# Antibody designs against a DUF1659 domain-containing protein

The target is a DUF1659 domain-containing protein from Caballeronia hypogeia.

Target sequence: MNATITSHQTAANGDPELHVFTFQVDGDGVPRSQQVTVRTARVLARELDNRTALDALMRAIASAQPSDYDALVGTRYEDT

Starting antibody Fv, numbered sequentially along each chain: VH: EVQLQESGPSLVKPSQTLSLTCSVTGVSVDLFFWNWIRKFPGNKFEYMGYIGYGDDIFYNPSLKSRISFTRDTSKNQFYLKLNSVTTEDTATYYCAINLADIWGAGTTVTVSS VL: DVVMTQSPVSLPVSLGDQASISCRSSQSLLNSNGDTQLHWFLQKPGQSPKLLIYKLSNRDSGVPDRFSGSGSGTDFTFKISRVEAEDLGVYFCFQSAQDLRTFGGGTKLEIK

Folding the sequences together gives this model.
Amino acid sequence: MNATITSHQTAANGDPELHVFTFQVDGDGVPRSQQVTVRTARVLARELDNRTALDALMRAIASAQPSDYDALVGTRYEDT
Amino acid sequence: EVQLQESGPSLVKPSQTLSLTCSVTGVSVDLFFWNWIRKFPGNKFEYMGYIGYGDDIFYNPSLKSRISFTRDTSKNQFYLKLNSVTTEDTATYYCAINLADIWGAGTTVTVSS
Amino acid sequence: DVVMTQSPVSLPVSLGDQASISCRSSQSLLNSNGDTQLHWFLQKPGQSPKLLIYKLSNRDSGVPDRFSGSGSGTDFTFKISRVEAEDLGVYFCFQSAQDLRTFGGGTKLEIK
Repeated sequence: MNATITSHQTAANGDPELHVFTFQVDGDGVPRSQQVTVRTARVLARELDNRTALDALMRAIASAQPSDYDALVGTRYEDT
Repeated sequence: EVQLQESGPSLVKPSQTLSLTCSVTGVSVDLFFWNWIRKFPGNKFEYMGYIGYGDDIFYNPSLKSRISFTRDTSKNQFYLKLNSVTTEDTATYYCAINLADIWGAGTTVTVSS
Repeated sequence: DVVMTQSPVSLPVSLGDQASISCRSSQSLLNSNGDTQLHWFLQKPGQSPKLLIYKLSNRDSGVPDRFSGSGSGTDFTFKISRVEAEDLGVYFCFQSAQDLRTFGGGTKLEIK
């Protein structure tokens, strides 16, 4: 399975935790698109064995500074 | 944001099958890991297992002969089926994501004749 | 199965006291990454469990710093430096070192 960050959308109220990332998941069935807020990514990143592409993606969002969020777009993660 | 809500019967007779639904919003149910956990009277928790992405499924060995997990991506729900229940299956049932980061509100099921 | 032994079963306190709860596992909870897969939850009556401490000593977001976790190997301690009324409820340790996750028996924190 692979996951790719496809976009970043800023929060209207300026709260960095409400920024939204869109990512595409493929390689294990029908490709699909999903969204998470930075807050949700921080919660889900706590499963940090990084055996899965989704764990790596969530951790990348959770650990990034807000000024770097746009730079995450296009980054691809793979299962190990 | 991710939210989970359990639903199902509150009363089931012995020997019947218990079927519960967890409704998920905020993320697709075919991603991540989705857990069933129950709490018995007396504050005793039991982990029942998970259904994960890629159909990675784990069942608690003590339940393995009676339990199954499934999911429906179109409804964004995942399910618990527990066969041949007894009064010992009386508990509050919770669904949760990943390391139980976010829990549903719980649903109480009584098994009684 | 990893057996989690939690004590005491009941912990009566006065507000402002320090509280200390013990949890012991039948085998090491350390994984190959050096993480200790031991977590602490609080459940208040009529509410869902709430994560307080994950992977031994990390406070969840929004959890006050009066809560702490420590320990090593198989012996773990959860502490509240100054108990407040909102802290009352049942505390559980929980291990995720194996797919068969297991819980301690709970400690009820209550007013004397």

All structures and effects on binding described here come from computation, and none has been measured.

## The heavy-chain loops and their light-chain neighbours

Q: With the starting antibody as parent, what does heavy L31S + heavy F32V + heavy D101Y do?

A: It is predicted to be severely damaging. In the parent, heavy L31 and F32 of CDR-H1 cover target V25, Q34, L44, L54 and M58, while heavy D101 of CDR-H3 forms a salt bridge with target R46. The design cannot be placed reliably, but smaller side chains would plausibly leave that largely hydrophobic patch underfilled, and tyrosine lacks aspartate's charge.

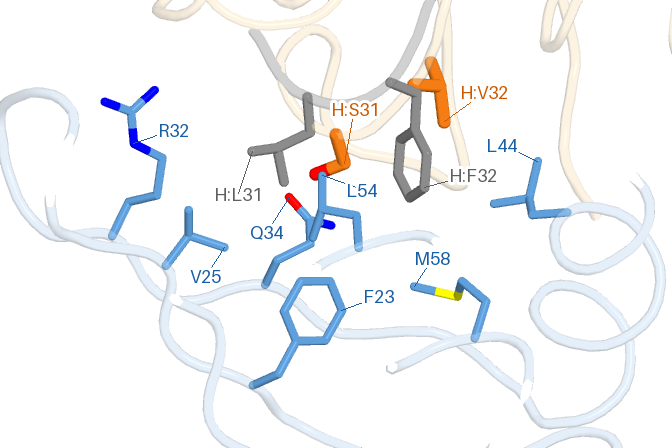
Heavy L31S + heavy F32V, overlaid on the parent's pose near target V25, L44, L54 and M58, with old side chains gray, new ones orange and target residues blue. Dashes in these pictures mark polar contacts in a single prediction; some don't hold up in repeat predictions, and the text doesn't count them.

Q: How does heavy Y53D + light Y54F fare?

A: It scores below the parent. Heavy Y53 in CDR-H2 rests against target M1 and T52, and light Y54, a framework residue, lies against target R46. The new contacts are uncertain. Aspartate gives up a broad ring, whereas phenylalanine loses only a hydroxyl, though either could matter.

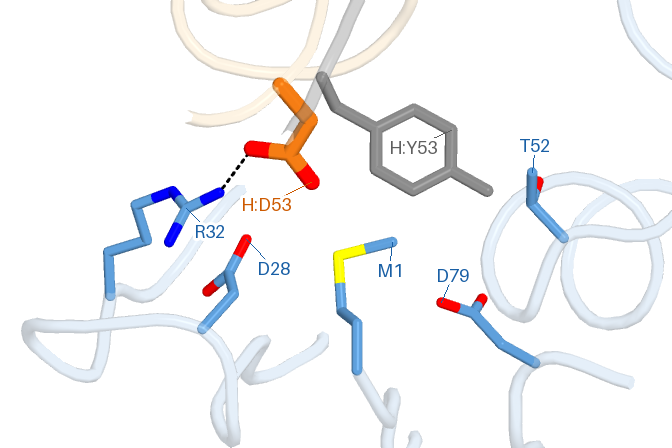
Heavy Y53D beside target M1, D28 and T52.

Q: What follows from heavy G26N + heavy N98D + light N33F?

A: The design comes out far behind in the prediction. The parent's heavy G26 hydrogen-bonds through its backbone to target Q34, heavy N98 sits against target E47, and light N33 hydrogen-bonds to target D49. No dependable pose emerges, but aspartate could repel E47, and phenylalanine has no polar group to offer D49.

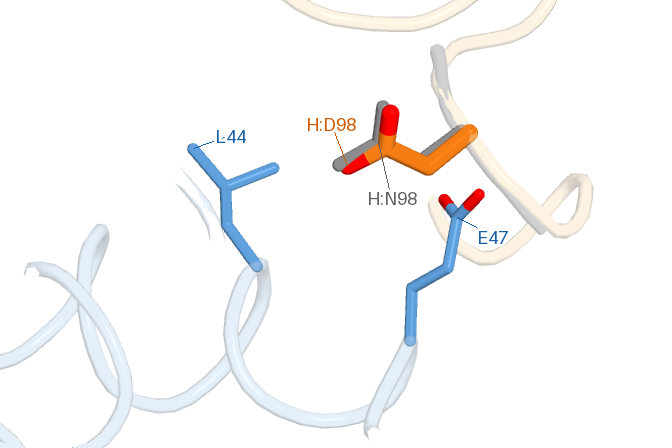
Heavy N98D near target L44 and E47, overlaid on the parent's pose.

Q: What is the effect of heavy D30E + heavy L31I + light Y54I?

A: Binding is predicted to be weaker, with an uncertain pose. Glutamate keeps the charge that pairs heavy D30 with target R32 but lengthens the reach. Isoleucine branches closer to the backbone than heavy L31, and in the light chain it removes the ring lying against target R46. Shape may therefore matter alongside charge and hydrophobicity.

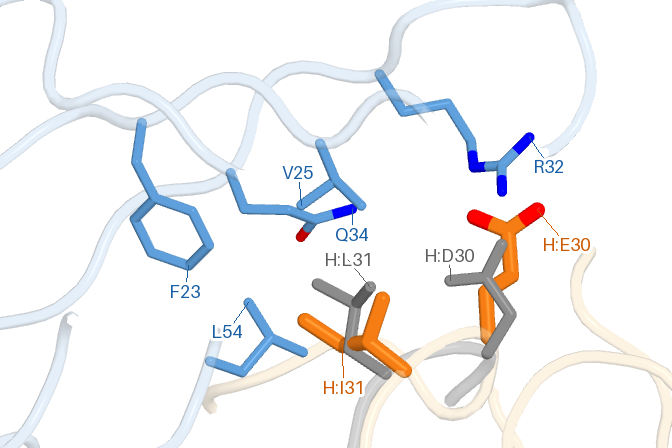
Heavy D30E + heavy L31I beside target V25, R32, Q34 and L54.

Q: Where does heavy F32E + heavy G54Y + light Y54M rank?

A: It scores far below the parent and has no clear binding geometry. Glutamate would bring a charge to the spot where heavy F32 meets target L44, L54 and M58, which is probably costly. Heavy G54 has no consistent contact to lose, while methionine takes the light-chain ring away from target R46.

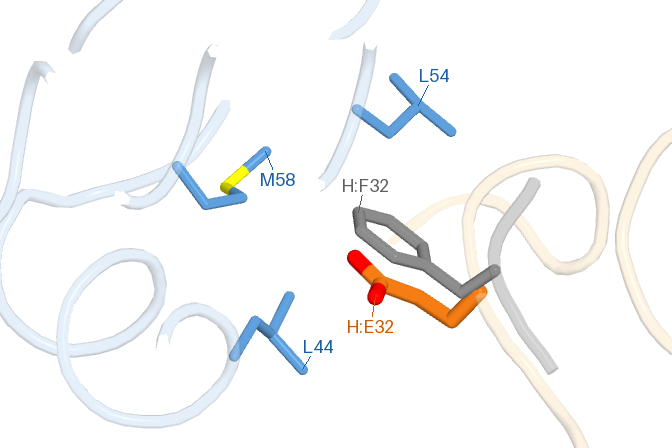
Heavy F32E against target L44, L54 and M58, overlaid on the parent's pose.

Q: What happens with heavy D30P + heavy L99M?

A: The pair is predicted to be damaging. Proline loses aspartate's salt bridge and only grazes target R32. In CDR-H3, methionine keeps leucine's contact with target E47 and adds a backbone hydrogen bond to it. That gain apparently fails to offset the lost charge pair or proline's constraint on the loop.

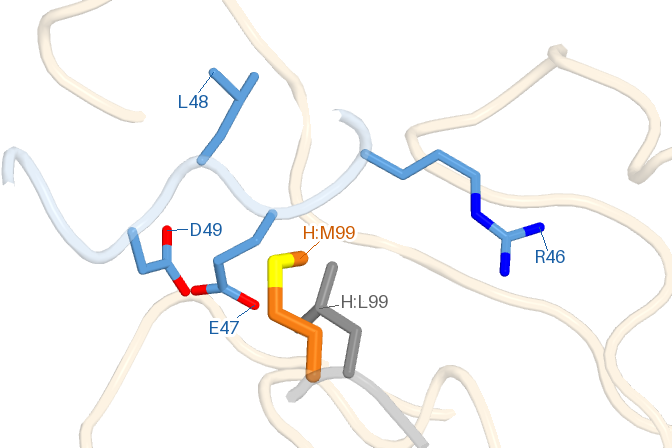
Heavy L99M beside target R46, E47 and L48.

Q: How does light K55W + light D60Q in CDR-L2 compare with the parent?

A: It comes out behind in the prediction. Both original residues hold target R46: light K55 hydrogen-bonds to its backbone, and light D60 pairs with its charge. The design's placement is unresolved, but neutral glutamine cannot form that salt bridge, and bulky tryptophan may not reproduce the hydrogen bond.

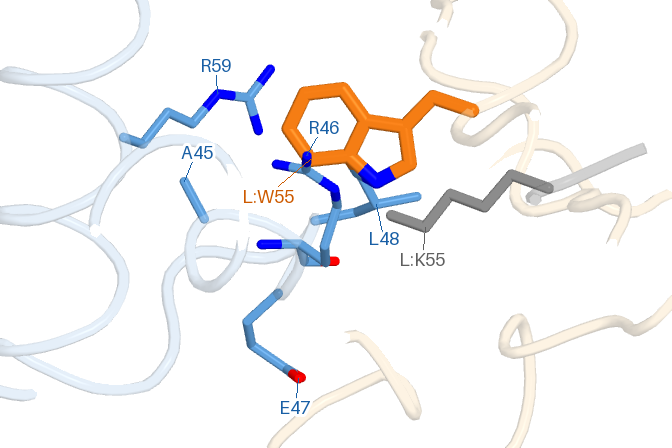
Light K55W near target R46, E47 and L48.

Q: What comes of heavy L31N + heavy F32R + heavy D101G?

A: The design is predicted to bind far more weakly, and its contacts cannot be trusted. Polar asparagine and charged arginine replace the hydrophobic pair facing target V25, L44, L54 and M58, a likely mismatch. Glycine also removes the side chain that touches target V43 and pairs with R46.

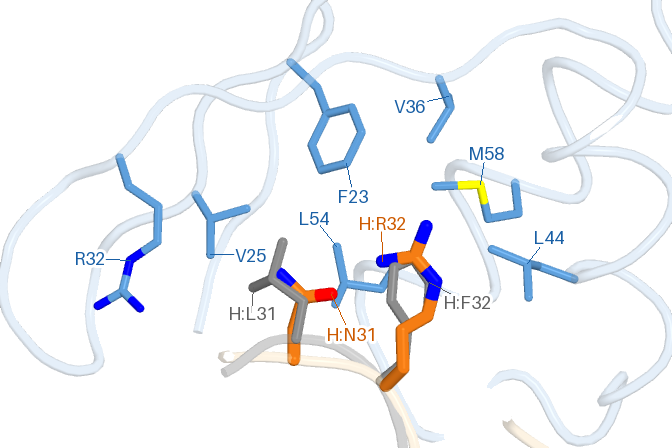
Heavy L31N + heavy F32R near target V25, L44, L54 and M58, overlaid on the parent's pose.

## CDR-H3 and the target helix around V43

Q: What does heavy N98P + heavy A100N + light N31L do?

A: It scores far below the parent, with no well-defined pose. Heavy N98 lies against target E47, but heavy A100 has no persistent contact and light N31 only brushes target D49. These contacts explain little of the drop, although proline might distort the short CDR-H3 loop.

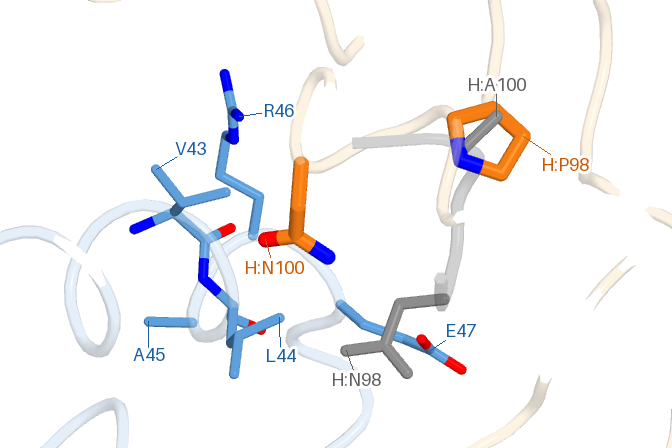
Heavy N98P + heavy A100N near target V43, R46 and E47, overlaid on the parent's pose.

Q: How does heavy F33R + heavy I102W fare?

A: It is predicted to be advantageous and becomes the parent. Phenylalanine hardly reaches target E47, whereas arginine forms a salt bridge with it. Isoleucine touches target V43, while the broader tryptophan spreads along the helix over T40, V43 and L44. Either replacement could drive the gain.

Elsewhere, heavy Y53 trades its contact with target T52 for packing and a hydrogen bond at D28. Heavy E1 loses its hydrogen bonds to target T37 and T40.

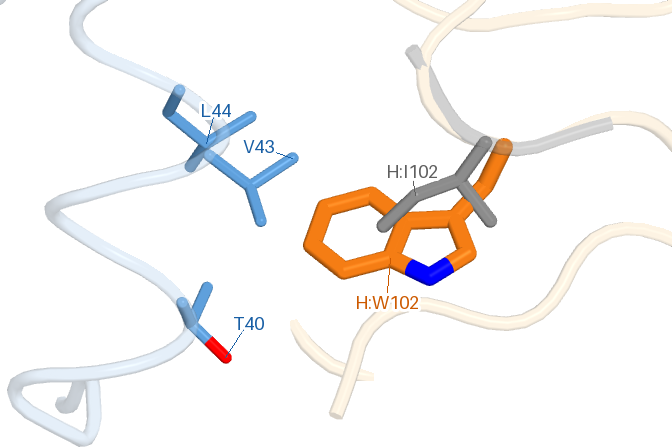
Heavy I102W against target T40, V43 and L44.

Q: What is the effect of heavy D101Q + light Y54Q + light S96V?

A: The design comes out behind the new parent in the prediction. Both glutamines only skim target R46, so a salt bridge and the ring's packing disappear together, and heavy Y53 loses its hydrogen bond to target D28. Valine comes faintly within reach of target L48. Added packing by heavy D30 and L99 seems insufficient to compensate.

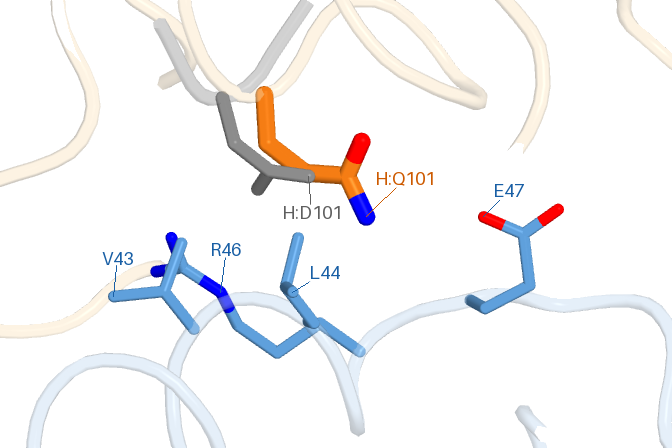
Heavy D101Q beside target V43, R46 and E47.

Q: Where does heavy Y53D + heavy I97R rank?

A: It is predicted to be highly damaging, and the model finds no convincing placement. Aspartate would put a negative charge near target D28, to which tyrosine hydrogen-bonds. Arginine would put a positive one where heavy I97 meets hydrophobic target L44. Both look poorly matched to their surroundings.

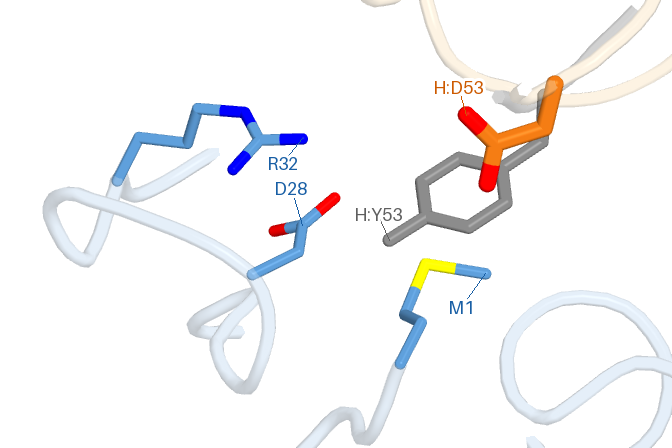
Heavy Y53D near target M1, D28 and R32, overlaid on the parent's pose.

## CDR-H1, CDR-H2 and CDR-L2

Q: What follows from heavy F32Y + light K55Y + light S96T?

A: The design is predicted to bind more tightly and takes over as parent. Heavy Y32 preserves phenylalanine's packing against target L44, L54 and M58. Light K55 by now only rests against target L48; tyrosine keeps that contact and hydrogen-bonds to the backbone of target R46 and L48. Neither serine nor threonine at light 96 engages the target consistently.

The new hydrogen bonds are a plausible, though unisolated, source of the gain. It comes despite heavy S28, I97 and N98 loosening their hold on target Q34, L44 and E47, respectively.

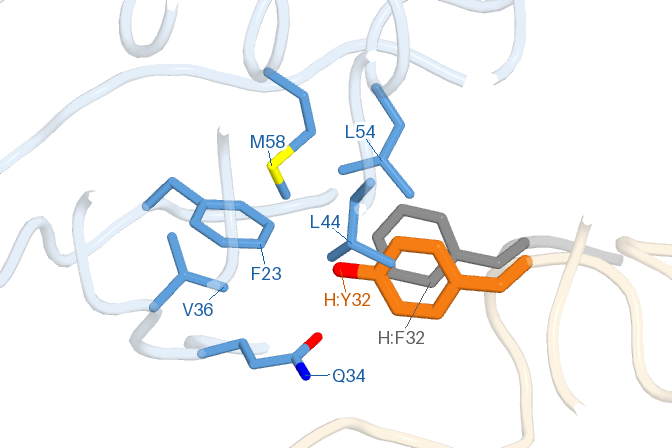
Heavy F32Y against target L44, L54 and M58.

Q: What happens with heavy D30S + heavy Y53F + light Y54F?

A: It comes out far behind in the prediction. Serine loses the salt bridge to target R32. Heavy F53 still meets target M1 but loses both the packing and the hydrogen bond at D28. Light F54 continues to lie against target R46, so the visible losses point toward the heavy-chain replacements.

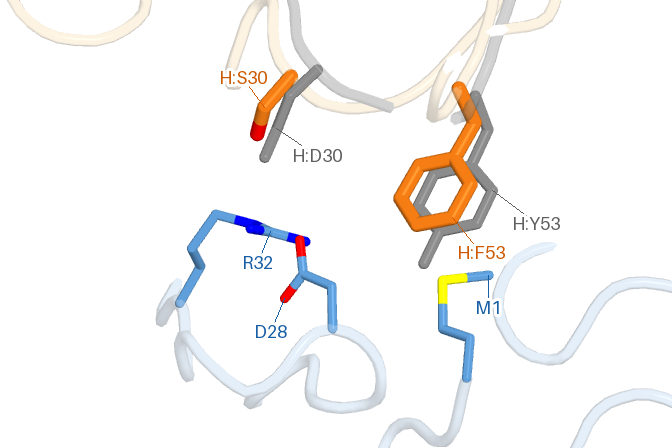
Heavy D30S + heavy Y53F beside target M1, D28 and R32.

Q: How does heavy V27I + heavy Y53R + heavy I97L compare with the parent?

A: It scores below the parent. Isoleucine, like valine, makes only glancing contacts, while leucine fits more closely against target L44. Arginine keeps target M1 but exchanges D28 for a salt bridge with D79. Meanwhile, heavy Y32 leaves target L54, and light Y55 loses its hydrogen bond to target L48. These losses may outweigh the new contacts.

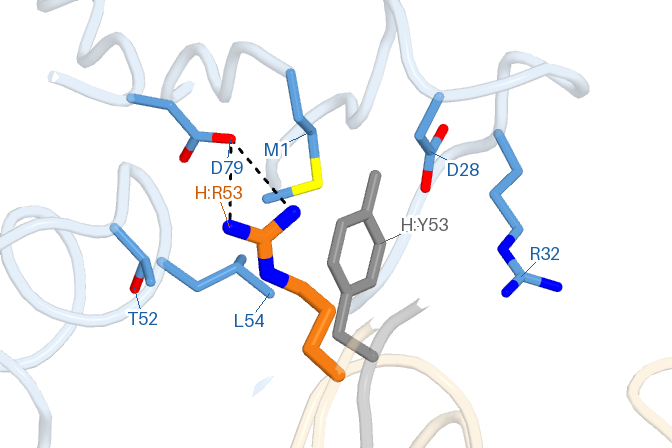
Heavy Y53R near target M1, D28 and D79.

Q: What comes of heavy D30Q + heavy R33A + light Y55Q?

A: Much weaker binding is predicted, without a reliable pose. The heavy-chain replacements remove the charges that pair with target R32 and E47. Light Q55 could still form hydrogen bonds, but it lacks the ring that sits against target L48. Any of these losses could contribute.

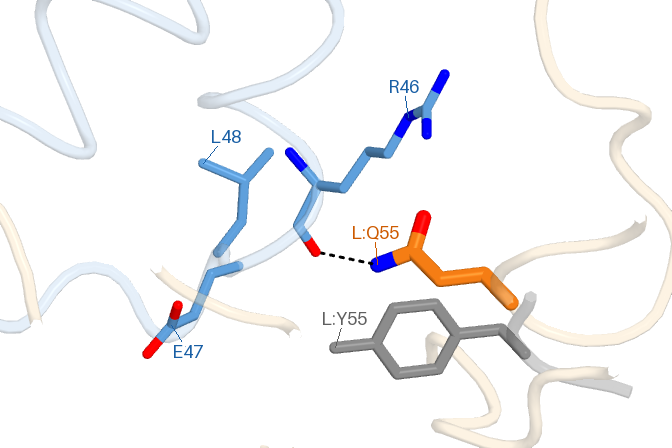
Light Y55Q beside target R46, E47 and L48.

Q: What does heavy S28Y + heavy Y53F + light Y54E do?

A: It scores far below the parent, and its orientation on the target is uncertain. Tyrosine adds bulk where heavy S28 just brushes target Q34, and phenylalanine again lacks a hydroxyl to offer target D28. Glutamate might seem a natural partner for target R46, but it sacrifices the ring that lies there.

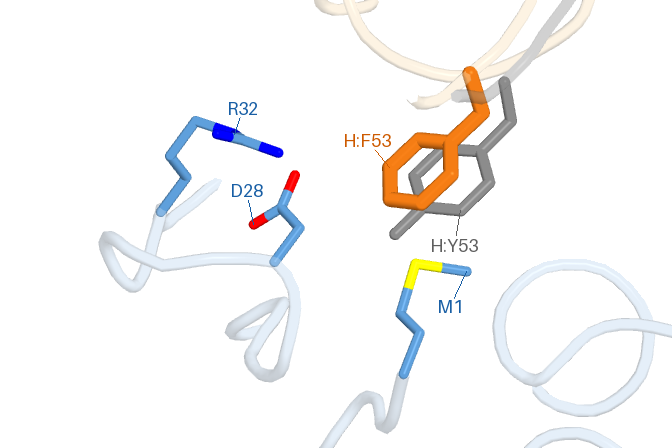
Heavy Y53F near target M1, D28 and R32.

## CDR-L1 and the target loop from L48 to R51

Q: How does light N31G + light N33Y + light Q37M fare?

A: It comes out ahead in the prediction and is carried forward. Light N33 scarcely touches target L48, whereas tyrosine lies against target R51, a suitable pairing of a ring with arginine. Light 31 has no lasting contact before or after, and methionine newly grazes target D49.

Light R101 also gains a salt bridge with target D49, while heavy L31 loses contact with target V25. A better fit around this target loop may explain the gain, but no replacement can be credited alone.

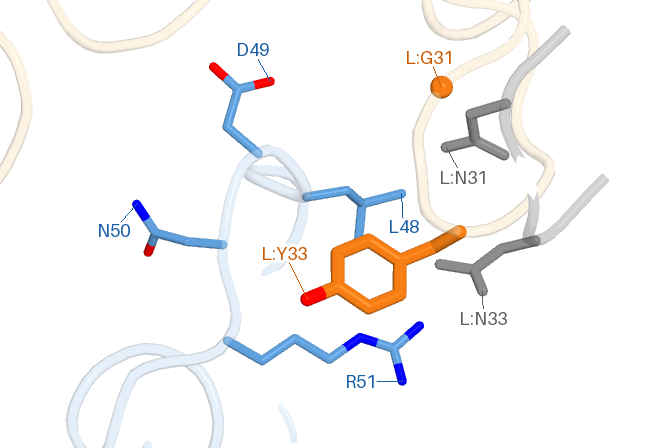
Light N31G + light N33Y beside target L48, D49 and R51.

## The whole interface

The best design overall carries heavy F32Y + F33R + I102W and light N31G + N33Y + Q37M + K55Y + S96T. It scores far above the starting antibody, and its modelled interface is moderately confident.

Its sequence is: VH: EVQLQESGPSLVKPSQTLSLTCSVTGVSVDLYRWNWIRKFPGNKFEYMGYIGYGDDIFYNPSLKSRISFTRDTSKNQFYLKLNSVTTEDTATYYCAINLADWWGAGTTVTVSS VL: DVVMTQSPVSLPVSLGDQASISCRSSQSLLGSYGDTMLHWFLQKPGQSPKLLIYYLSNRDSGVPDRFSGSGSGTDFTFKISRVEAEDLGVYFCFQTAQDLRTFGGGTKLEIK

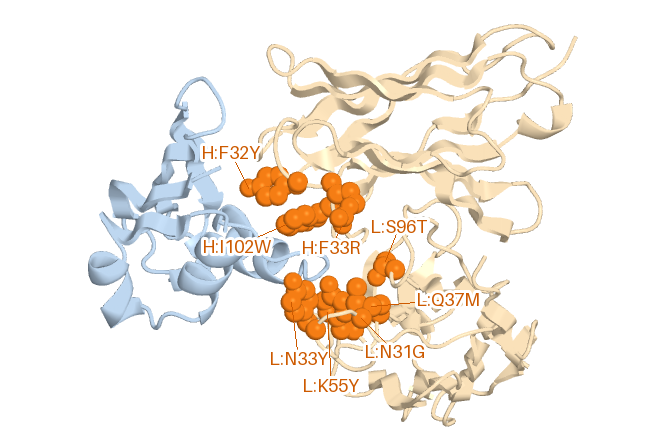
The whole final complex, with the target pale blue, the binder pale orange and side chains that differ from the start shown as orange spheres.

Every design combines replacements, so preferences at individual positions remain inferences. The predictions favor hydrophobic bulk against the target's helices: leucine at heavy 31 against target L54 and Q34, an aromatic ring at heavy 32 against target L44, L54 and M58, and tryptophan at heavy 102 against target T40 and V43.

Around that patch, they favor complementary charges. Aspartates at heavy 101 and light 60 meet target R46, and aspartate at heavy 30 meets target R32. Arginine at heavy 33 pairs with target E47 and D49, and light R101 also pairs with D49.

Tyrosine suits the remaining sites, by packing or hydrogen bonding: heavy 53 at target M1 and D28, light 54 at target R46, light 55 at target R46 and L48, and light 33 at target R51.

The predictions argue against shrinking heavy 31 or 32, putting charge at heavy 32 or 97, neutralizing the salt-bridge partners, placing proline at heavy 30 or 98, and giving up tyrosine at heavy 53 or at light 54 or 55.